Researcher: The target is a YolD-like family protein from Bacillus.
Target sequence: MLPEHVARLNPIIDEQQAEEFEAAIAYAMSVNKPLIFSIYESGVVNQLKGFTQYINYEKKMLHIKELSDDIHFVLLDDIVGVSYD
Starting antibody Fv, heavy-chain then light-chain, each numbered sequentially from its first residue: VH: QVQLVQSGAEVKKPGSSVKVSCKASGGGKNFIWVSWVRQAPGQGLEWMGGIFPLFRLKNYAQKFQGRVTITADESTSTAYMELSSLRSEDTAVYYCARLEMNDEEPSDSNDRFGGIWGQGTTVTVSS VL: QSALTQPASVSASPGQSITISCTGTSSDIPGFLFFSWYQQHPGKAPKLLIFDNDKLPSGVSHRFSGSKSGNTASLTISGLQAEDEADYYCSSLDEGLEEVFGTGTKVTVL

Folding the sequences together gives this model.
Amino acid sequence: MLPEHVARLNPIIDEQQAEEFEAAIAYAMSVNKPLIFSIYESGVVNQLKGFTQYINYEKKMLHIKELSDDIHFVLLDDIVGVSYD
Amino acid sequence: QVQLVQSGAEVKKPGSSVKVSCKASGGGKNFIWVSWVRQAPGQGLEWMGGIFPLFRLKNYAQKFQGRVTITADESTSTAYMELSSLRSEDTAVYYCARLEMNDEEPSDSNDRFGGIWGQGTTVTVSS
Amino acid sequence: QSALTQPASVSASPGQSITISCTGTSSDIPGFLFFSWYQQHPGKAPKLLIFDNDKLPSGVSHRFSGSKSGNTASLTISGLQAEDEADYYCSSLDEGLEEVFGTGTKVTVL
């Protein structure tokens, strides 16, 4: 059975929510402001506040720098919420 | 350091279309947000639209909605602006500008917040 | 349609300071939180002077400063020099990814 390679979002969010997250990410990157990301992984949602520094298009992975300067690698598909600080 | 090189000047007839290119070179950073801005002779800067190529996300100024098409080719690091149904009032210099991601320390900020502009492309619309 | 209004012209003598205002004129501009300022000499592409309301890019003289209060951004040029004679534009990008430029201000050094 071949894996599904169509860009399917996390089953918690729909395509419209994903487009809204992308628009918020694009804006925040353009104005250099942090976002609060809600990240779902293994049944747990955790929040991460930081600046999106880079997006790896092939992996669909955000490079998010916290205010502490720690860098996190977050899959776009794991994001279930995006809000402004 | 990133440079934006635009296509050459064009002379067009009313009713035709023009497509201006904007190629980024010399950098390895994301081509994050590309704005297209025009300036008619003796006039101010007028935003036409922009594109976020990674998400293929675009927005157009209402004035140009239906006449402007903005696209990007990430493989060649080139953005395009096409304006259709040209009129004499569309005579202007057309600029692309890159808005790059920035951090909280602005030590290298020239490249981050629209500090990189193409040289401009003069489009003249005459009958 | 969104608009950012600037004075049409400002003039002063060398060594003086000037301040250029940039005000949202439409109630439809609630997302203008972050302003940039550009300098443009005749025949040249605009040059970024200020981003994020009050931040200077590397290589820009500290004679330029920016501030924001409510829906109004301000650019101050201190120690005015002949080379500061140019057109100045504010701009802002809103949350809907709509960018707007101010009407522009011509600075004349007397």
């Amino acid at each position: 059975m071949l894996p599904e390679h169509v860009a399917r979002l996390n089953p918690i969010i729909d395509e419209q929510q994903a487009e809204e997250f992308e628009a918020a990410i694009a804006y925040a990157m353009s104005v250099n402001k942090p976002l609060i990301f809600s990240i779902y992984e293994s049944g747990v949602v955790n929040q991460l506040k930081g600046f999106t520094q880079y997006i790896n298009y092939e992996k669909k992975m955000l490079h998010i720098k916290e205010l502490s300067d720690d860098i996190h690698f977050v899959l776009l598909d794991d994001i279930v919420g995006v809000s402004y600080d | 350091q990133v440079q934006l090189v635009q296509s050459g000047a064009e002379v067009k007839k009313p009713g035709s279309s023009v497509k201006v290119s904007c190629k980024a070179s010399g950098g390895g950073k994301n081509f994050i947000w590309v704005s297209w801005v025009r300036q008619a002779p003796g006039q101010g800067l007028e935003w036409m639209g922009g594109i976020f190529p990674l998400f293929r996300l675009k927005n157009y100024a209402q004035k140009f909605q239906g006449r402007v098409t903005i696209t990007a080719d990430e493989s060649t690091s080139t953005a395009y602006m096409e304006l259709s149904s040209l009129r004499s009032e569309d005579t202007a210099v057309y600029y692309c500008a890159r808005l790059e991601m920035n951090d909280e320390e602005p030590s290298d900020s020239n490249d981050r917040f629209g500090g990189i502009w193409g040289q401009g492309t003069t489009v003249t619309v005459s009958s | 349609q969104s608009a950012l209004t600037q004075p049409a012209s400002v003039s002063a003598s060398p060594g003086q300071s000037i301040t250029i205002s940039c005000t949202g004129t439409s109630s439809d501009i609630p997302g203008f939180l972050f302003f940039s300022w550009y300098q443009q000499h005749p025949g040249k592409a605009p040059k970024l002077l200020i981003f994020d309301n009050d931040k200077l890019p590397s290589g820009v003289s500290h004679r330029f400063s920016g501030s924001k209060s409510g829906n109004t951004a301000s650019l101050t040029i201190s120690g005015l020099q002949a080379e500061d004679e140019a057109d100045y534009y504010c701009s802002s990008l809103d949350e809907g990814l709509e960018e707007v430029f101010g009407t522009g201000t011509k600075v004349t050094v007397l």
Everything discussed here, structures and binding effects alike, is a computational prediction, with no laboratory measurement behind it. How is predicted binding affected by heavy-chain Phe52→Val + heavy-chain Arg56→Gln + light-chain Leu97→His?

Modeller: Negatively, by the predictions, so the starting design stays the best design so far. Heavy-chain Phe52, in CDR-H2, lies against target Ala26 and Met29, while light-chain Leu97, in CDR-L3, rests on target Tyr27. Heavy-chain Arg56 makes only slight contact with target Tyr57. The variant's modelled pose is too uncertain to read new contacts from. My inference is that Val and His offer less greasy surface than Phe and Leu, but the three swaps can't be separated.

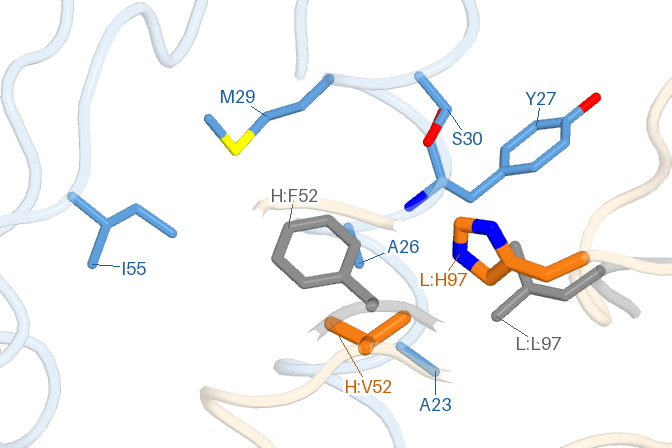
Light-chain Leu97→His and heavy-chain Phe52→Val, with old side chains in gray, new ones in orange and target residues, including Ala26, Tyr27 and Met29, in blue. These views use one predicted model apiece and draw its polar contacts as dashes; the text counts only contacts that most of the models share.

Researcher: Does the heavy-chain Leu57→Ile variant bind the target less well than the best design so far?

Modeller: No, it is predicted to bind about as well, and the best design so far is unchanged. Leu57 sits in CDR-H2 against target Ala23. Ile57 keeps that contact and adds target Glu22. Nearby, heavy-chain Phe52 gains target Ile55, while heavy-chain Phe55 trades Ile55 for target Leu76. The likely reason for the small effect is that Leu and Ile are similar in size and both greasy.

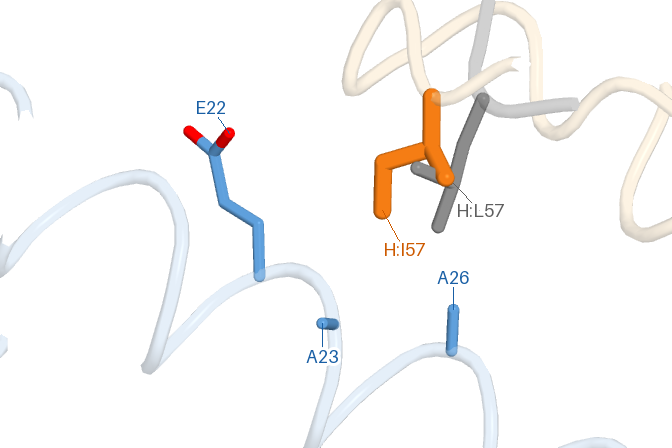
Heavy-chain Leu57→Ile, drawn with target Glu22, Ala23 and Ala26.

Researcher: Is heavy-chain Phe113→Leu favourable or unfavourable for binding?

Modeller: Neither; it looks neutral in the predictions, and Phe113 stays. This CDR-H3 residue touches target Asn32 before the swap, and Leu113 has no lasting contact with the target. I infer that a greasy ring beside a polar Asn contributes little in this design.

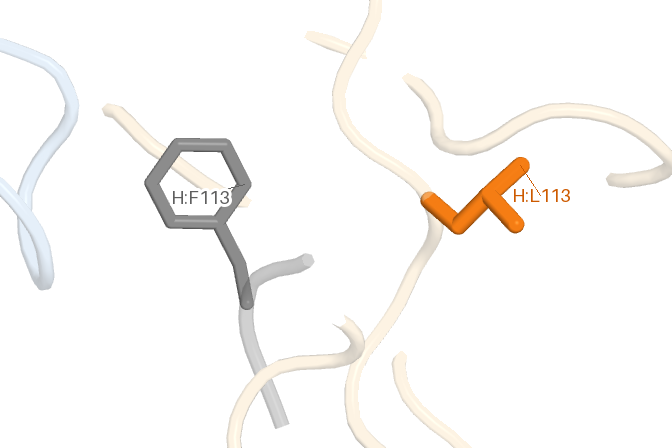
Heavy-chain Phe113→Leu, with the old binder laid onto the new pose and no target residue close enough to be drawn.

Researcher: Is heavy-chain Phe52→His + light-chain Leu93→Phe likely to hurt the interaction with the target?

Modeller: Yes, it is predicted to hurt it badly, so neither swap is kept. Before the change, heavy-chain Phe52 covers target Ala26 and Met29, and light-chain Leu93, in CDR-L3, touches target Tyr27. No trustworthy pose emerges for the variant, so its contacts can't be read. His is more polar than Phe, which may suit the greasy patch at Ala26 and Met29 poorly, but the larger Phe93 could equally be responsible.

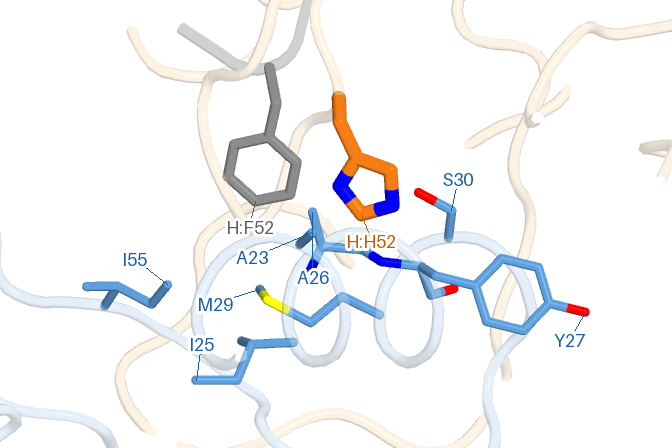
Heavy-chain Phe52→His, with the variant laid onto the earlier design's pose, near target Ala26, Met29 and Ile55.

Researcher: Does the light-chain Phe34→Ile variant lose or gain affinity relative to the best design so far?

Modeller: It gains affinity, according to the predictions, and becomes the best design so far. Phe34, in CDR-L1, touches target Tyr27, Val31 and Lys33. Ile34 gives up Tyr27 but keeps the other two. Elsewhere, heavy-chain Phe113 reaches target Ser30, and light-chain Asp52 forms a hydrogen bond to target Asn32. A smaller side chain may let its neighbours settle closer; that is an inference.

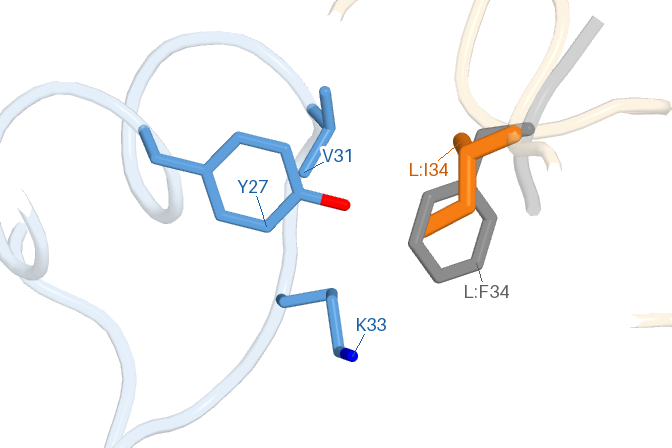
Light-chain Phe34→Ile, drawn with target Tyr27, Val31 and Lys33.

Researcher: With Ile34 in place, how is predicted binding affected by heavy-chain Met101→Ala + light-chain Leu93→Phe?

Modeller: Very negatively, in the predictions, so both original residues remain. Heavy-chain Met101, in CDR-H3, rests on target Met29, and light-chain Leu93 now touches both Tyr27 and Val31 of the target. The variant has no reliable modelled pose. Ala101 removes most of a greasy side chain while Phe93 adds bulk, and either could plausibly do the damage.

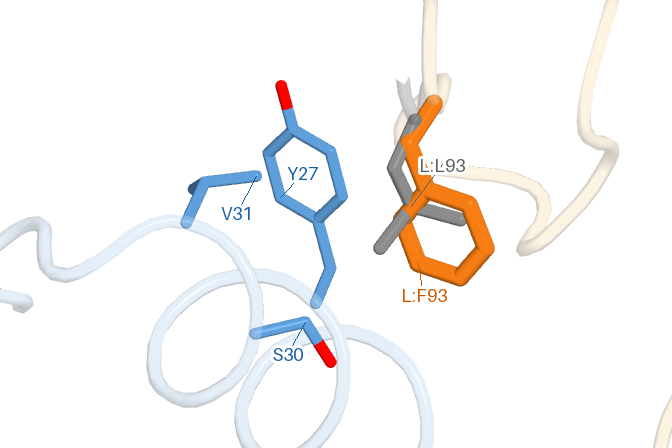
Light-chain Leu93→Phe, drawn with target Tyr27, Ser30 and Val31.

Researcher: Does the light-chain Leu93→Trp variant bind the target less well than the best design so far?

Modeller: Yes, far less well, by prediction, and Leu93 stays. This is a single swap, so the effect belongs to position 93. Leu93 fits against target Tyr27 and Val31, whereas the Trp93 variant again yields no pose worth interpreting. The probable reason is size: Trp is much larger than Leu, and the space here may not admit it.

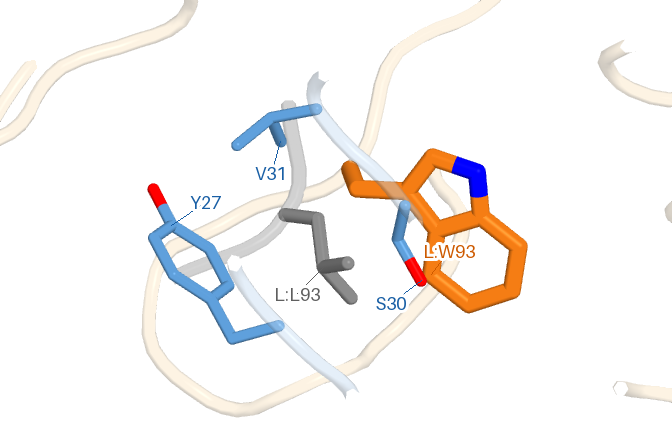
Light-chain Leu93→Trp, drawn with target Tyr27, Ser30 and Val31.

Researcher: Is heavy-chain Leu54→Phe + heavy-chain Met101→Arg favourable or unfavourable for binding?

Modeller: Favourable, as predicted, and both swaps carry forward. In CDR-H2, Leu54 touches target Ile55 and Tyr57; Phe54 keeps both and adds Lys60, perhaps because its side chain is larger. In CDR-H3, Arg101 loses Met101's contact with target Met29 and finds no lasting one of its own. Beside it, heavy-chain Asn102 now touches target Tyr54 and hydrogen-bonds to the backbone of Ile55. The predictions don't say which swap earns the gain.

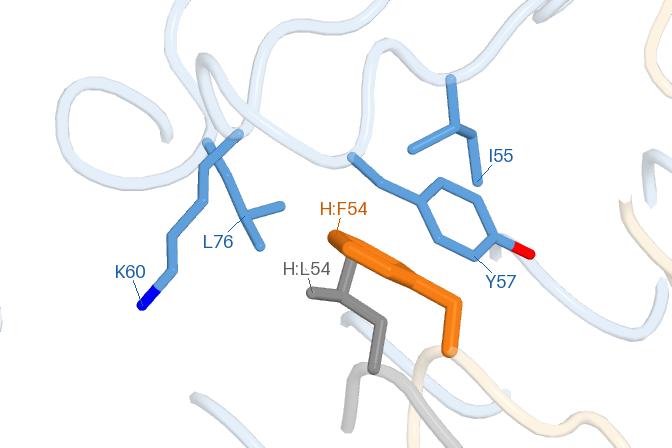
Heavy-chain Leu54→Phe, drawn with target Ile55, Tyr57, Lys60 and Leu76.

Researcher: Is heavy-chain Arg112→Phe likely to hurt the interaction with the target?

Modeller: No, it should actually help, according to the predictions, and Phe112 is carried forward. Arg112, in CDR-H3, only grazes target Asn32, and Phe112 has no steady target contact. The whole pose shifts: heavy-chain Asn30 gains Tyr54 and light-chain Phe51 gains Asn32, while heavy-chain Asn102 loses both its Tyr54 contact and its hydrogen bond to Ile55, and heavy-chain Glu104 leaves His63. These contacts don't explain the improvement.

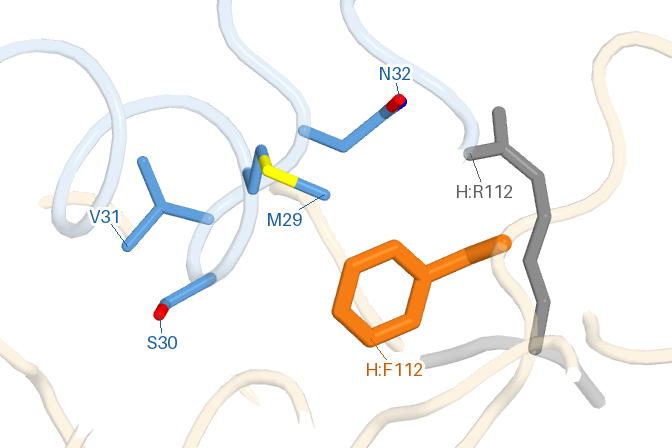
Heavy-chain Arg112→Phe, drawn with target Met29, Ser30, Val31 and Asn32.

Researcher: Does the light-chain Leu33→Ala variant lose or gain affinity relative to the best design so far?

Modeller: It loses affinity, in the predictions, so Leu33 stays. Neither Leu33 nor Ala33, in CDR-L1, makes a lasting contact with the target, so direct contacts don't account for the loss. Leu33 may instead support its own loop through its larger greasy side chain, though that is only an inference.

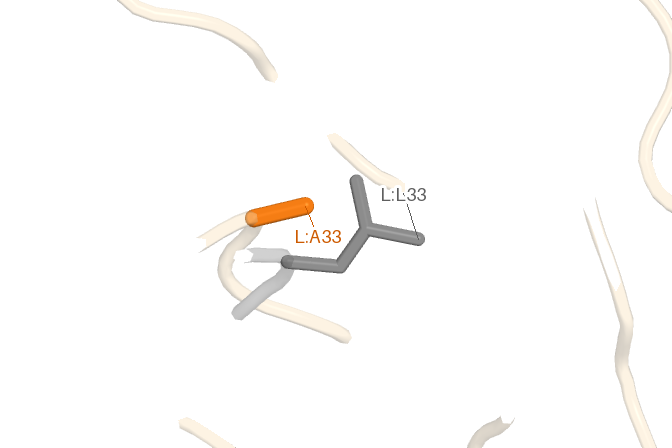
Light-chain Leu33→Ala, with no target residue close enough to be drawn.

Researcher: How is predicted binding affected by heavy-chain Phe52→Ala on its own?

Modeller: Very negatively, so Phe52 remains in the best design so far. Phe52 now covers target Ala26, Met29 and Ile55, and Ala52 manages only a faint touch on Ala26. Light-chain Leu97 picks up target Ala23, which evidently doesn't compensate in the prediction. The natural inference is that Ala is too small to replace the greasy surface of the Phe ring.

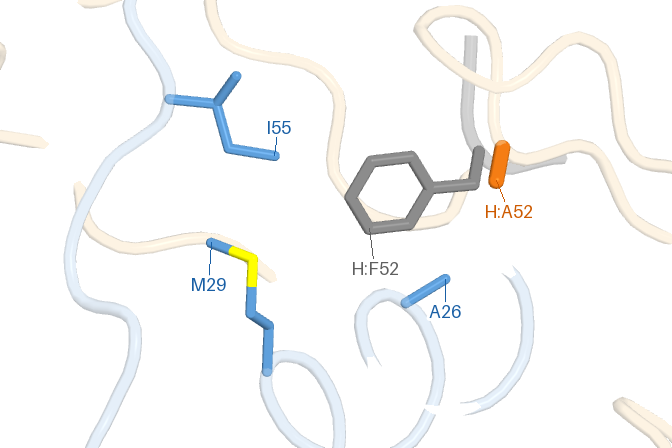
Heavy-chain Phe52→Ala, drawn with target Ala26, Met29 and Ile55.

Researcher: Does the heavy-chain Glu100→Gly + light-chain Glu95→Pro variant bind the target less well than the best design so far?

Modeller: No, it is predicted to bind better, and both swaps are kept. Heavy-chain Glu100, in CDR-H3, has no steady target contact; Gly100 lightly meets Met29 and Ser30. Light-chain Glu95, in CDR-L3, touches target Tyr27 and Tyr84, and Pro95 keeps only Tyr27. Heavy-chain Asn102 regains Tyr54 and its hydrogen bond to the Ile55 backbone, and heavy-chain Asp103 forms a backbone-to-backbone hydrogen bond with target Gln53. In exchange, heavy-chain Asn30 loses Tyr54 and heavy-chain Ile32 loses Met29. Gly's flexibility may help CDR-H3 settle, but the two swaps aren't tested apart.

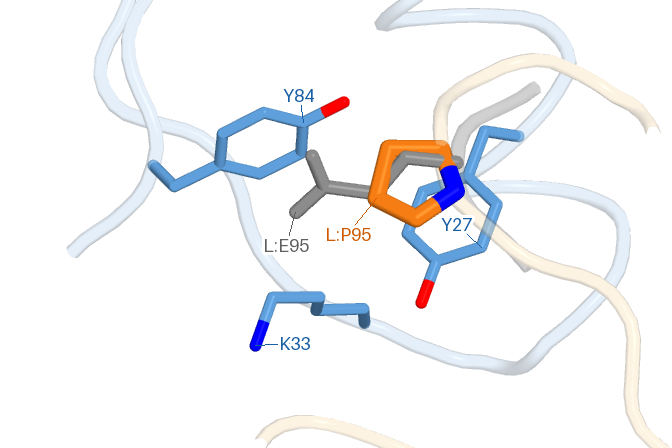
Light-chain Glu95→Pro, drawn with target Tyr27, Lys33 and Tyr84.

Researcher: Is heavy-chain Phe31→Asn + heavy-chain Trp33→Tyr + heavy-chain Phe112→Glu favourable or unfavourable for binding?

Modeller: Favourable, by prediction, and all three swaps carry forward. In CDR-H1, the backbone of Phe31 hydrogen-bonds to target Tyr57; Asn31 instead uses its side chain to hydrogen-bond to the backbone of Ile55, which it also touches. Tyr33 keeps Trp33's faint contact with Ser30, and position 112, in CDR-H3, remains without a steady one.

Around them, heavy-chain Phe55 gains Ala26, Arg101 gains a hydrogen bond to Asn32, and Phe113 gains Ser30. Heavy-chain Leu57 loses Glu22, Asn102 loses its hydrogen bond to Ile55, and Pro106 loses Gln53. Asn's polar side chain can make a bond that Phe's cannot, which may help, but the gain belongs to the trio.

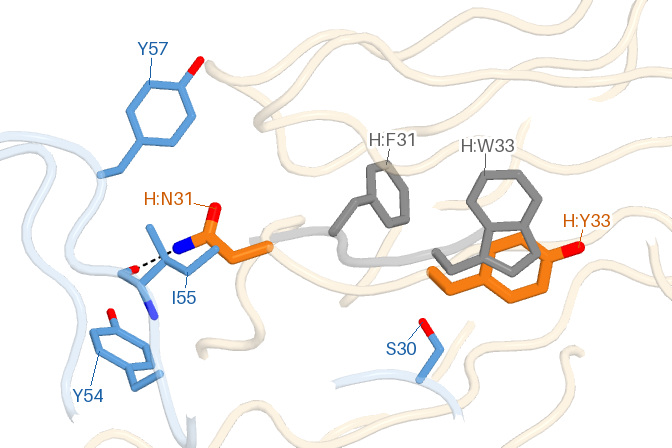
Heavy-chain Phe31→Asn and Trp33→Tyr, drawn with target Ser30, Tyr54, Ile55 and Tyr57.

Researcher: Is heavy-chain Leu99→Trp likely to hurt the interaction with the target?

Modeller: Yes, it likely hurts it, in the predictions, so Leu99 stays. Leu99, in CDR-H3, lightly touches target Ser30, whereas Trp99 makes fuller contact with Ser30 and Val31. Light-chain Leu97 also gains Ala26, but heavy-chain Arg101 loses its hydrogen bond to Asn32. Trp's bulk may disturb the loop enough to outweigh the added contact.

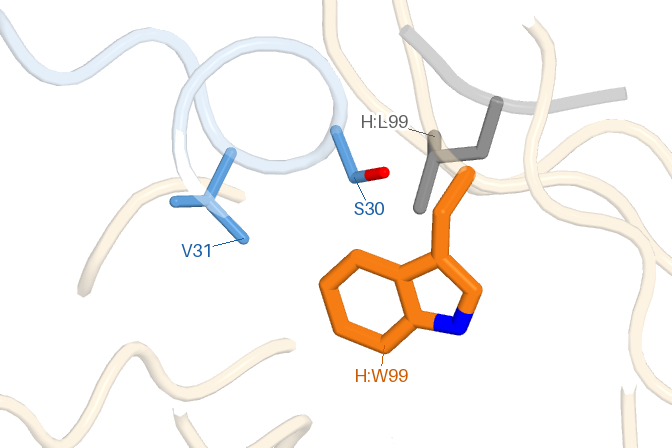
Heavy-chain Leu99→Trp, drawn with target Ser30 and Val31.

Researcher: Does the light-chain Ile34→Phe variant lose or gain affinity relative to the best design so far?

Modeller: It loses affinity heavily, by prediction, and Ile34 stays. Ile34 touches target Val31; Phe34 touches Tyr27, Val31 and Lys33, and light-chain Leu97 gains Ala26. Yet heavy-chain Phe52 loses Ile55, and both heavy-chain Arg101 and light-chain Asp52 lose their hydrogen bonds to Asn32. The larger ring probably pushes neighbours out of place, which agrees with the gain predicted for the opposite swap earlier.

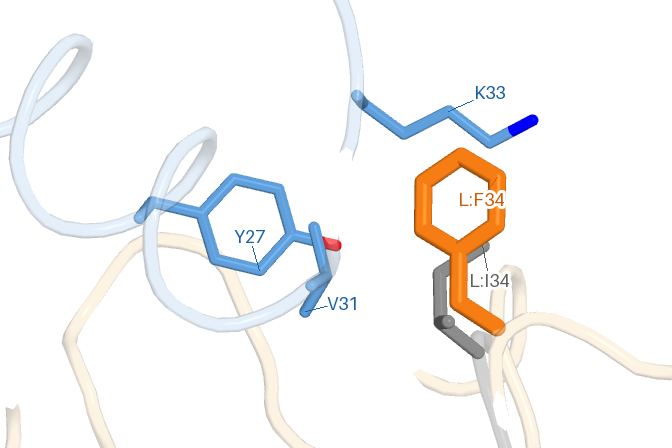
Light-chain Ile34→Phe, drawn with target Tyr27, Val31 and Lys33.

Researcher: Which design is the overall best, and what does this target want from a binder?

Modeller: The best is the variant that brought in heavy-chain Asn31, Tyr33 and Glu112, on top of the swaps kept before it. It is predicted to bind far better than the start.
Final antibody Fv, heavy-chain then light-chain: VH: QVQLVQSGAEVKKPGSSVKVSCKASGGGKNNIYVSWVRQAPGQGLEWMGGIFPFFRLKNYAQKFQGRVTITADESTSTAYMELSSLRSEDTAVYYCARLGRNDEEPSDSNDEFGGIWGQGTTVTVSS VL: QSALTQPASVSASPGQSITISCTGTSSDIPGFLIFSWYQQHPGKAPKLLIFDNDKLPSGVSHRFSGSKSGNTASLTISGLQAEDEADYYCSSLDPGLEEVFGTGTKVTVL

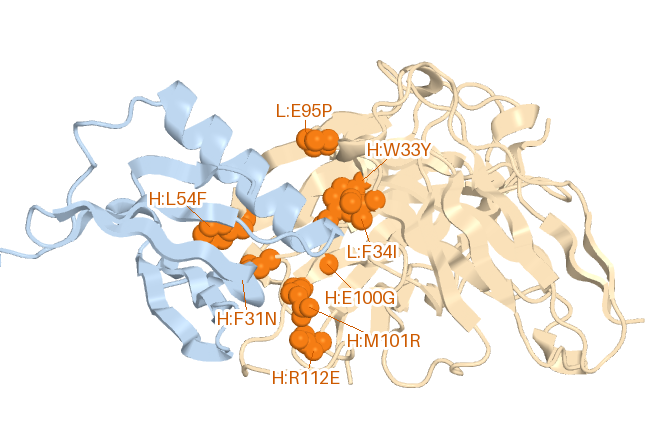
The whole final complex, with the target in pale blue, the binder in pale orange and the side chains that differ from the start as orange spheres.

The predictions favor a greasy CDR-H2 surface against the target's Ala23, Ala26 and Ile55. Heavy-chain Phe52 matters most clearly: Ala alone is far worse, and Val and His appear only in losing combinations. Phe54 and Phe55 extend this surface, though Phe54 arrived alongside Arg101. Position 57 accepts Leu or Ile.

On the light-chain, the predictions favor mid-sized greasy side chains near target Tyr27 and Val31. Ile beats Phe at position 34 in both directions. Leu93 should not become Trp, and Phe there remains doubtful, having failed only in company. Leu97 touches Tyr27, and its swap to His is likewise untested alone. Leu33 is worth keeping despite having no direct contact.

Polar groups serve the rim: heavy-chain Asn31 bonds to the Ile55 backbone, while heavy-chain Arg101 and light-chain Asp52 bond to Asn32. Their individual value is unproven. In CDR-H3, the predictions disfavor Trp99 and prefer Phe112 to Arg112; Glu112 is supported only within its trio. Position 113 tolerated Leu in the starting design. The broad caution is against shrinking Phe52 or adding bulk at light-chain 34 and 93, since extra contacts alone don't guarantee a better predicted binder.